The starting design is a 118-residue nanobody, modelled against an ArsR-family transcriptional regulator from Anoxynatronum. All structures and binding effects described here are computed, and none is measured.

Target sequence: MPHNSDNTTMIQLQQAADLLKAMGHPVRLCILKRLTDRGVTNVQQLQHCLSVPQSTVSQHLAVLRNAGIIQGQRQGLEIHYQIIHPQVPALIHQLQLSMNDDSSP

Starting nanobody: EVQLQASGGGLVQPGGSLRLSCAASGITVSDVIMSWYRQAPGKQREVVATIYETGIIYYQDSVEGRFTISRDMAKNTVYLQMNSLKPEDTAVYFCNARDPARDDGLYWGQGTQVTVSS

Predicted starting complex, target first:
């Protein structure tokens, strides 16, 4: 029968599953790709990527924030977000998402 | 009070090297997420390299293999060793710290200019 290592393994599997569930939406993947490439950024820059209302972006940011993936910081009238989960940038990189939106001023 | 002081920029020829330093006070560099960002003229600021408090490192694709981020705990300093520099690396470079335990835990250093030209 399992002992302490089996219990630890199940906890790690549940945490990984919860992370993937929180990431598992096209809007959230786009947000995470933008943050992975740009680092800290604001809601307006995330909207450009997605062509959705700001309220929709904000709803998905809340999901990512509540999952511990990103954190926001108020700077003046804006909130600036960045990925704080150390494994997420590598996960996003491995999905090989092509986004043709960052090359111009 | 948290302060980040970036230094080490300059003018170099293509293929050259520079080492940027970010000396921190008011935080411990191993307890927070430390990053180097850069901003070229007319471009948005972008992350170049990040070292998480766990020691996990992420590099932007265009610099991986050429740049190395590291920490010196005794000096409470983060470095960016930049080798094989290209004109495309020309930018103002900024260090950044994020303390995820604090709601107001995002800090920026002043920029240091890196110029790569013949």
């Amino acid at each position: 029968m399992p002992h302490n290592s089996d219990n630890t393994t199940m906890i790690q599997l549940q945490q990984a599953a919860d992370l993937l569930k929180a990431m598992g939406h096209p809007v959230r993947l786009c947000i995470l790709k933008r943050l992975t490439d740009r680092g800290v950024t604001n809601v307006q820059q995330l909207q450009h990527c997605l062509s959705v209302p700001q309220s929709t972006v904000s709803q998905h940011l809340a999901v990512l924030r509540n999952a511990g993936i990103i954190q926001g910081q108020r700077q003046g009238l804006e909130i600036h977000y960045q990925i704080i989960h150390p494994q997420v940038p590598a996960l996003i990189h491995q999905l090989q998402l092509s986004m043709n939106d960052d090359s111009s001023p | 009070e948290v302060q980040l002081q970036a230094s080490g920029g300059g003018l170099v020829q293509p293929g050259g090297s520079l080492r940027l330093s970010c000396a921190a006070s008011g935080i411990t560099v191993s307890d927070v997420i430390m990053s180097w960002y850069r901003q070229a003229p007319g471009k948005q600021r972008e992350v170049v390299a990040t070292i998480y408090e766990t020691g996990i490192i992420y590099y932007q694709d265009s610099v991986e293999g050429r740049f190395t981020i590291s920490r010196d705990m005794a000096k409470n300093t983060v470095y960016l060793q930049m080798n094989s520099l290209k004109p495309e690396d020309t930018a103002v470079y900024f260090c950044n710290a994020r303390d995820p335990a604090r709601d107001d835990g995002l800090y920026w250093g002043q920029g240091t200019q890196v110029t790569v030209s013949s």

Numbering is sequential along each chain, with no antibody scheme. The nanobody's framework residues Tyr37, Gln44 and Val47 lie against target Arg38, Gly39 and Val40. Ile33 in CDR1, with Tyr52 and Ile56 in CDR2, covers the target loop from Ile84 to Pro86, while Tyr58 reaches the target's helical residues Thr36 and Pro89. CDR3 meets the target's strands at Gln71, Gln73 and Gln82.

Every substitution is in the nanobody. Each design is built on and compared with the baseline, the best design so far.

## Design 1

What happens when Leu106 in CDR3 changes to Gly?

Prediction: Predicted affinity decreases. Leu106 rests against target Gln73, and with Gly the nanobody has no reliable pose. Removing the side chain probably costs packing and makes the loop more flexible.

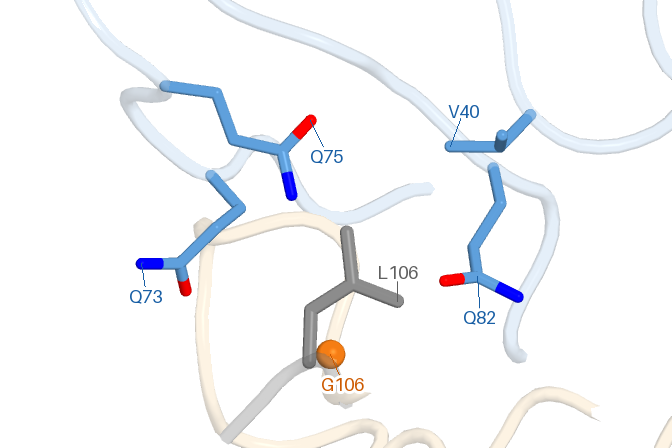
Leu106 to Gly, overlaid on the baseline pose, with the old side chain gray, the new residue orange and target Val40, Gln73, Gln75 and Gln82 blue. Throughout, dashed lines are the polar contacts of just the one model drawn; some don't hold up in repeat predictions, and the text doesn't count them.

## Design 2

How do Tyr52 to Lys and Pro100 to Gly fare together?

Prediction: The pair is predicted to be deleterious. Tyr52 covers target Ile84, His85 and Pro86, and the Pro100 backbone hydrogen-bonds to target Gln71. The variant's placement is uncertain. A charge on a largely nonpolar patch or a looser CDR3 could be responsible.

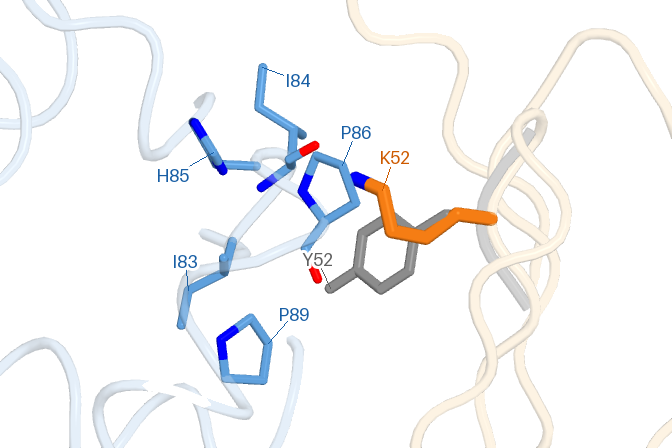
Tyr52 to Lys, overlaid near target Ile84, His85 and Pro86.

## Design 3

What does Tyr52 to Val do on its own?

Prediction: This is a poorer predicted binder, with no dependable pose. Val is nonpolar but short, and probably cannot span target Ile84 to Pro86 as the ring does.

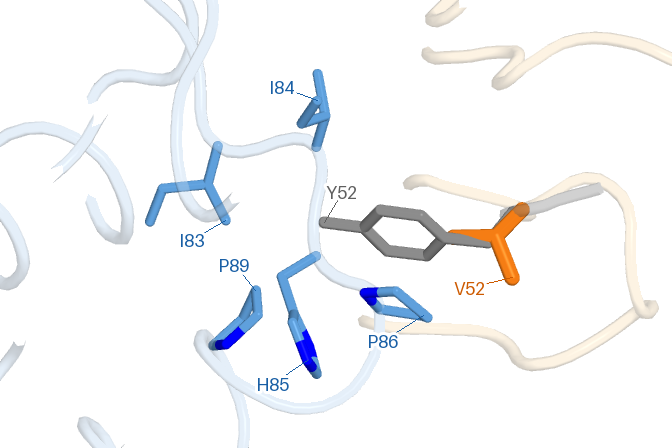
Tyr52 to Val, overlaid beside target residues Ile83 to Pro86.

## Design 4

What is the effect of Leu106 to Phe?

Prediction: Predicted affinity decreases, and the model cannot place the nanobody with confidence. Since Gly also does worse, the space beside target Gln73 seems to suit Leu's size and shape better than either a gap or a rigid ring.

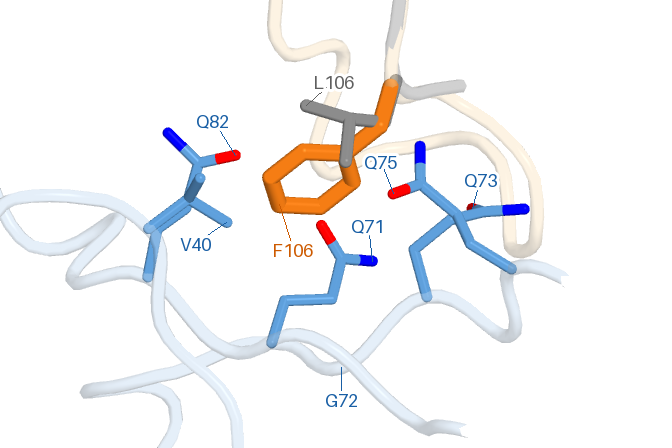
Leu106 to Phe, overlaid near target Val40, Gln73 and Gln82.

## Design 5

How does the design respond to Tyr58 to Met?

Prediction: The substitution is predicted to be deleterious. Tyr58 lies against target Thr36 and Pro89, whereas the Met variant has no clear pose. Aromatic rings stack well on proline, and a flexible chain may replace that flat face poorly.

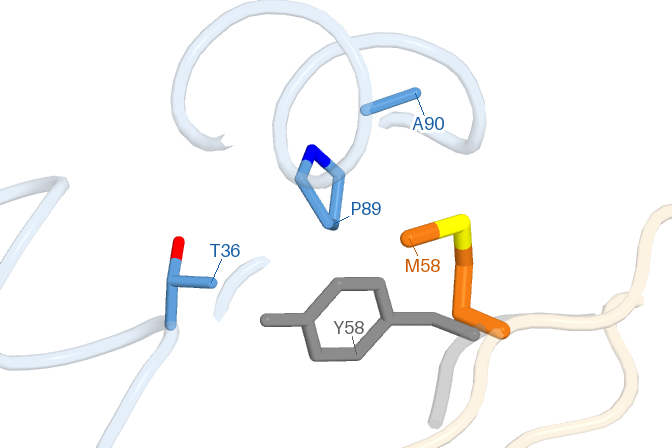
Tyr58 to Met beside target Thr36, Pro89 and Ala90.

## Design 6

What follows from Ile33 to Thr in CDR1?

Prediction: The result is a poorer predicted binder. Ile33 makes a hydrophobic contact with target Ile84, and with Thr the docking becomes uncertain. Thr keeps the branched shape but is smaller and polar, likely a weaker match for that hydrocarbon side chain.

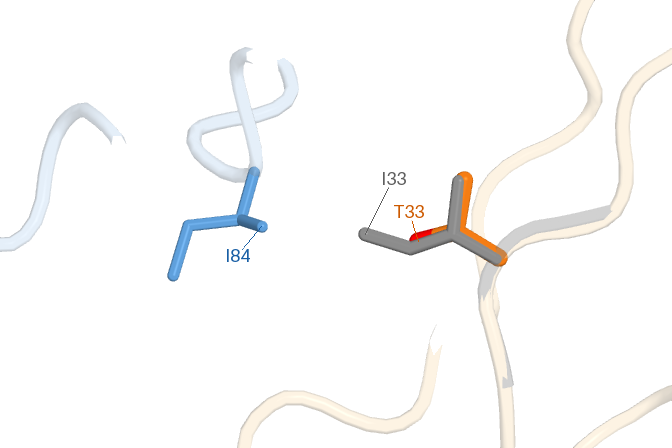
Ile33 to Thr, overlaid next to target Ile84.

## Design 7

What do Ile33 to Arg, Tyr52 to Arg and Arg102 to Gly do in combination?

Prediction: Predicted affinity decreases, and no convincing pose emerges. Arg102 only grazes target Gln71, but Ile33 and Tyr52 both press on target Ile84. Two positive charges around that nonpolar residue are a plausible cause, though no single substitution can be blamed.

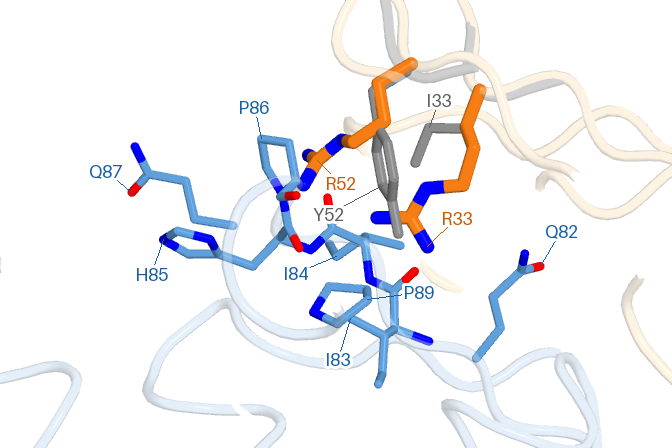
Ile33 to Arg and Tyr52 to Arg, overlaid near target Ile84, His85 and Pro86.

## Design 8

What comes of Thr54 to Asn in CDR2?

Prediction: The substitution is predicted to be beneficial, and Asn54 enters the baseline. Both residues merely brush target Pro86, so local contacts do not explain the gain. Elsewhere, nanobody Arg98 gains a hydrogen bond to the backbone of target Gln71, perhaps through a small adjustment in seating.

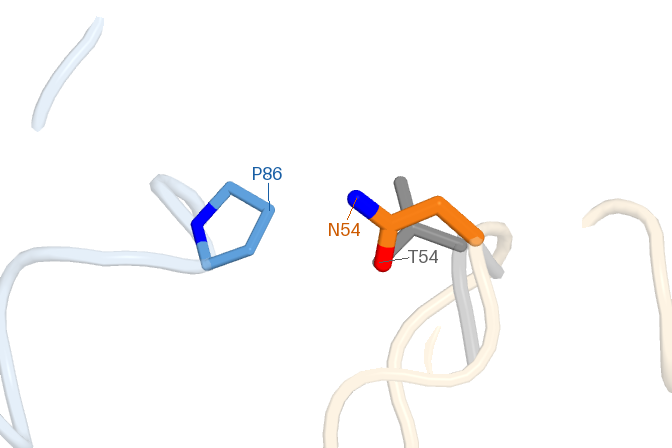
Thr54 to Asn near target Pro86.

## Design 9

How do Asp104 to Lys and Leu106 to Ile fare?

Prediction: Predicted affinity decreases sharply. In the baseline, both backbones hydrogen-bond to target Gln73, and Leu106 also nestles against target Val40 and Gln73. The variant has no trustworthy pose. Either the charge reversal or Ile's branching close to the backbone might disturb this stretch of CDR3.

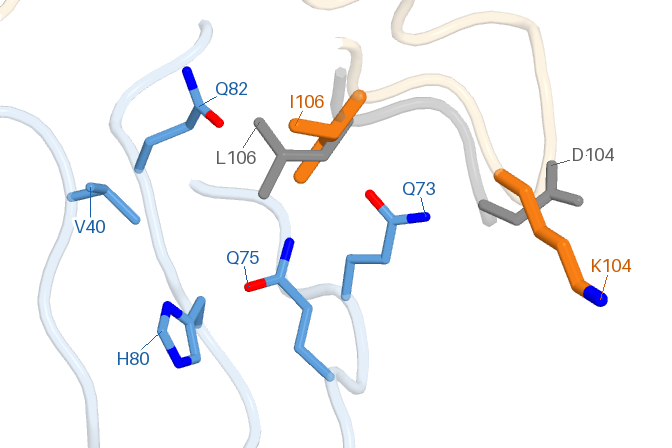
Asp104 to Lys and Leu106 to Ile beside target Val40, Gln73 and Gln75.

## Design 10

What happens with Pro100 to Arg and Asp103 to Glu?

Prediction: This is a better predicted binder, and both substitutions are carried forward. Arg100 keeps the backbone hydrogen bond to target Gln71 and adds contact with target Ile84, plausibly through its long aliphatic stem. Glu103, like Asp, hardly meets target Gln73. Nanobody Tyr58 also gains contact with target His93. The two substitutions' contributions cannot be separated.

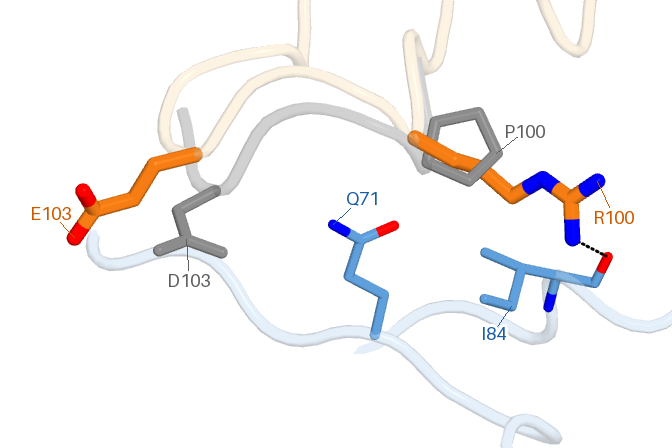
Pro100 to Arg and Asp103 to Glu with target Gln71 and Ile84.

## Design 11

What is the effect of Arg102 to Asp with Asp104 to Glu?

Prediction: The pair is predicted to be deleterious. Position 102 loses its faint contact with target Gln71, and position 104 trades a glancing contact with target Gln73 for one with Arg74. Nanobody Gln60 gains a hydrogen bond to the target's Asp37 backbone. However, the Gly105 and Leu106 backbones release target Gln73 and Tyr58 leaves target His93, losses that probably outweigh that gain.

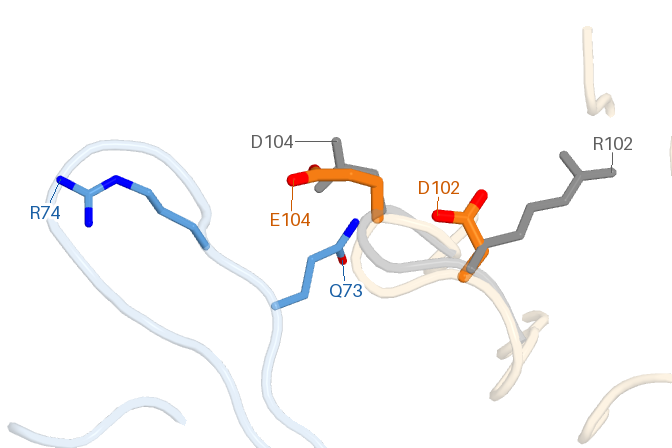
Arg102 to Asp and Asp104 to Glu near target Gln73 and Arg74.

## Design 12

How do Ser35 to Met, Tyr58 to Asn and Arg100 to Asp act together?

Prediction: This is a much poorer predicted binder, with no settled pose. Ser35 scarcely reaches target Gln82, but Tyr58 covers target Thr36, Pro89, Ala90 and His93, and Arg100 leans on target Ile84. Short, polar Asn and Asp probably cannot supply that packing, and Met35 may contribute to the loss too.

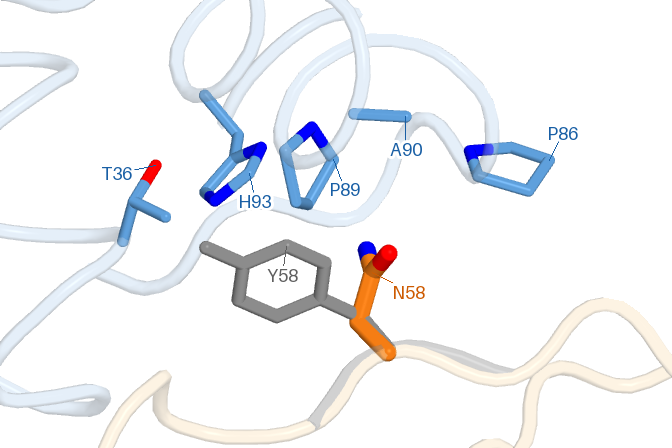
Tyr58 to Asn, overlaid near target Thr36, Pro89, Ala90 and His93.

## Design 13

What results from Tyr52 to Ile, Tyr58 to Pro and Arg98 to Met?

Prediction: The combination is predicted to be roughly neutral, so the baseline stays. The pose shifts. Ile52 and Pro58 retain only marginal contacts, and Ile33 and Ile56 leave target Ile84 and Pro86. Met98 lies against target Gln73 and Gln82, giving up Arg's hydrogen bonds to Gln71 and Gln82.

In the framework, Val47 loses its backbone hydrogen bond with target Arg38, while Gln44 and Arg45 gain contacts with that residue. Both tyrosines can thus be replaced, apparently with compensation in a different arrangement.

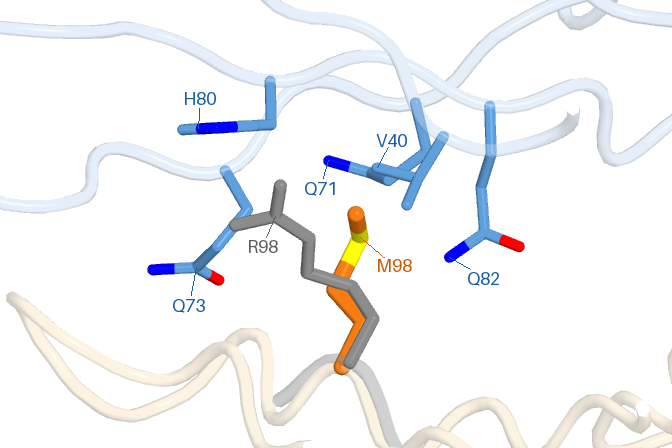
Arg98 to Met near target Gln71, Gln73 and Gln82, with the old binder laid onto the new pose.

## Design 14

What do Arg98 to Met, Arg102 to Asp and Asp104 to Glu do together?

Prediction: Predicted affinity increases, and all three join the baseline. In place of Arg's hydrogen bonds, Met98 fits against target Gln71, Gln73, Gln82 and Ile84. The backbones of Asp99, Asp102 and Glu104 now hydrogen-bond to target Gln73, and that of Glu104 also to Gln75, although Leu106 loses its bond to Gln73. Tyr52 gains a hydrogen bond to the target's Ile83 backbone, and Gln44 gains contact with target Arg38.

Design 11 differs only in retaining Arg98, so Met makes the difference in this setting. Its smaller, uncharged side chain may let CDR3 settle along the target strand.

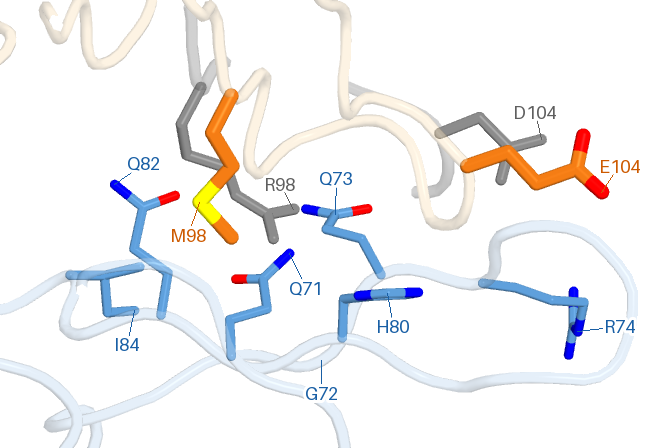
Arg98 to Met and Asp104 to Glu with target Gln71, Gln73, Gln82 and Ile84.

## Design 15

How does Tyr52 to Leu fare with Asn54 to Thr?

Prediction: The pair is predicted to be strongly deleterious, and the pose becomes unreliable. Leu has neither the hydroxyl that bonds to the target's Ile83 backbone nor the ring that covers Ile84 and Pro86. Thr54 also reverses an earlier gain, despite this position's minimal contact with target Pro86, so both may matter.

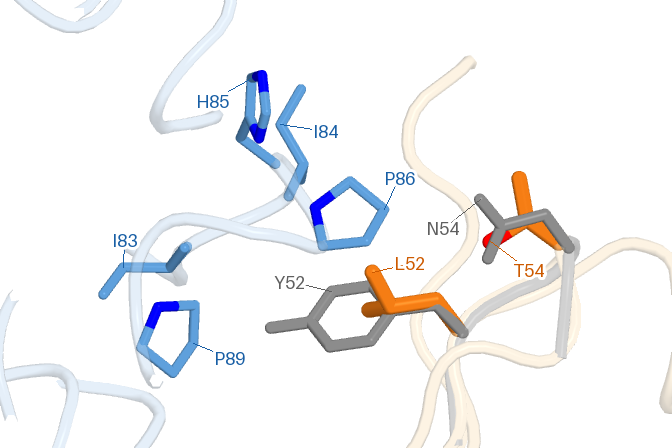
Tyr52 to Leu and Asn54 to Thr, overlaid near target Ile83, Ile84 and Pro86.

## Design 16

What happens with Ile33 to Phe and Ile56 to Phe?

Prediction: Predicted affinity decreases. The rings keep the respective contacts with target Ile84 and Pro86, and Arg100 gains contacts with target Gln71. Yet Tyr52 loses its hydrogen bond to target Ile83, and Tyr58 parts from target Ala90 and His93. The added bulk may displace both tyrosines.

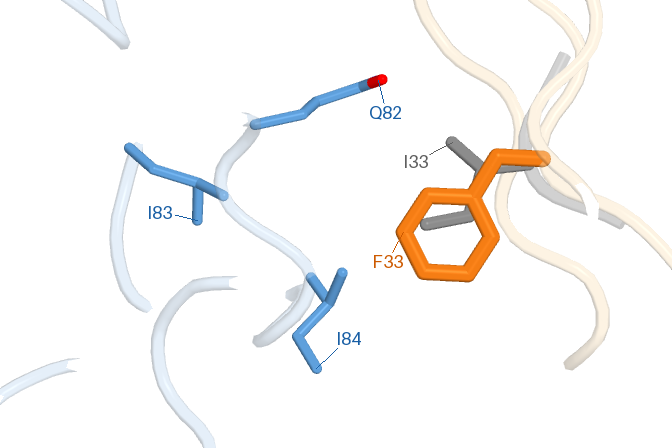
Ile33 to Phe beside target Gln82, Ile83 and Ile84.

## Design 17

What follows from Tyr52 to Ser, Tyr58 to Trp and Met98 to Phe?

Prediction: A far poorer predicted binder results, with no credible placement. Ser is probably too short to cover target Ile84 and Pro86. Trp may crowd the helix around target Pro89, and Phe may fit less readily than Met among the target's glutamines. Any of these could contribute.

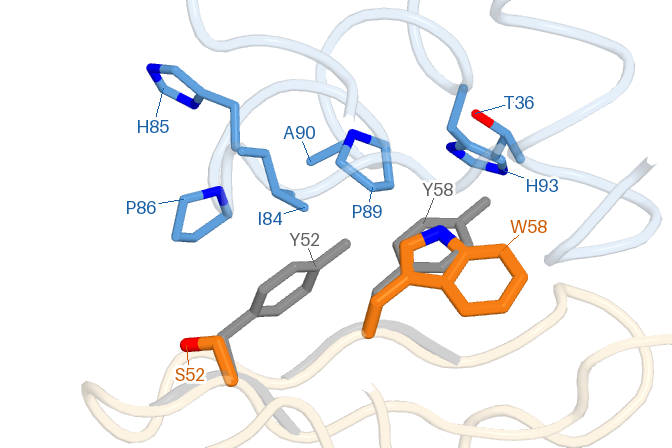
Tyr52 to Ser and Tyr58 to Trp, overlaid near target Ile84, Pro86, Pro89 and His93.

## Design 18

How do Ser35 to Phe, Glu103 to Pro and Leu106 to Gly fare?

Prediction: The set is predicted to be deleterious. Phe35 makes fuller contact with target Gln82 than Ser does. However, Pro103, lacking both a charge and an amide hydrogen, loses Glu's salt bridge and backbone hydrogen bond with target Arg74. Gly106 bonds through its backbone to target Gln73 instead of Gln75, and gives up Leu's packing on Gln73, Gln75 and His80. Nanobody Tyr37 swaps hydrogen-bond partners, and Tyr58 leaves target Ala90 and His93. The losses seem to outweigh the gains.

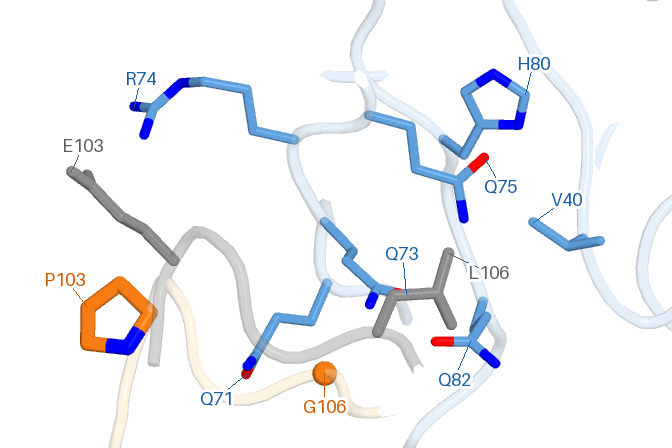
Glu103 to Pro and Leu106 to Gly with target Gln73, Arg74, Gln75 and His80.

## What the predictions favor

Design 14 is the best overall, a far better predicted binder than the start, with a confidently modelled interface. It carries Asn54, Met98, Arg100, Asp102, Glu103 and Glu104.

Final nanobody: EVQLQASGGGLVQPGGSLRLSCAASGITVSDVIMSWYRQAPGKQREVVATIYENGIIYYQDSVEGRFTISRDMAKNTVYLQMNSLKPEDTAVYFCNAMDRADEEGLYWGQGTQVTVSS

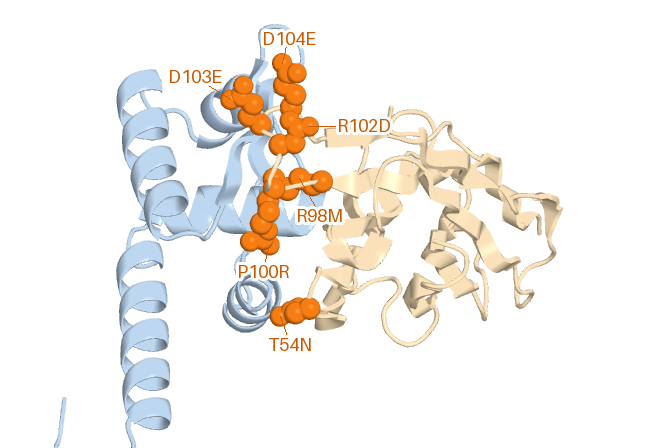
The final complex, with the target pale blue, the nanobody pale orange and side chains that differ from the start as orange spheres.

Around target Ile84, Pro86 and Pro89, the predictions favor closely fitted nonpolar and aromatic surfaces: Ile at nanobody positions 33 and 56, and Tyr at 52 and 58. Asn is preferred to Thr at 54, for unclear reasons. Framework Tyr37, Gln44 and Val47, never varied, hold target Arg38 to Val40.

Along target Gln71 to Gln75, the predictions favor a CDR3 that offers backbone hydrogen bonds, especially to Gln73. In the best design, flexible Met98 and long Arg100 reach target Ile84, acidic Glu103 pairs with target Arg74, and Leu106 supplies packing. Asp102 and Glu104 are favored with Met98 but not with Arg98.

The predictions argue against shrinking or reshaping Leu106, putting polar residues at 33, or enlarging 33 and 56 together. They also discourage replacing Tyr52 or Tyr58, which at best breaks even, in a shifted pose.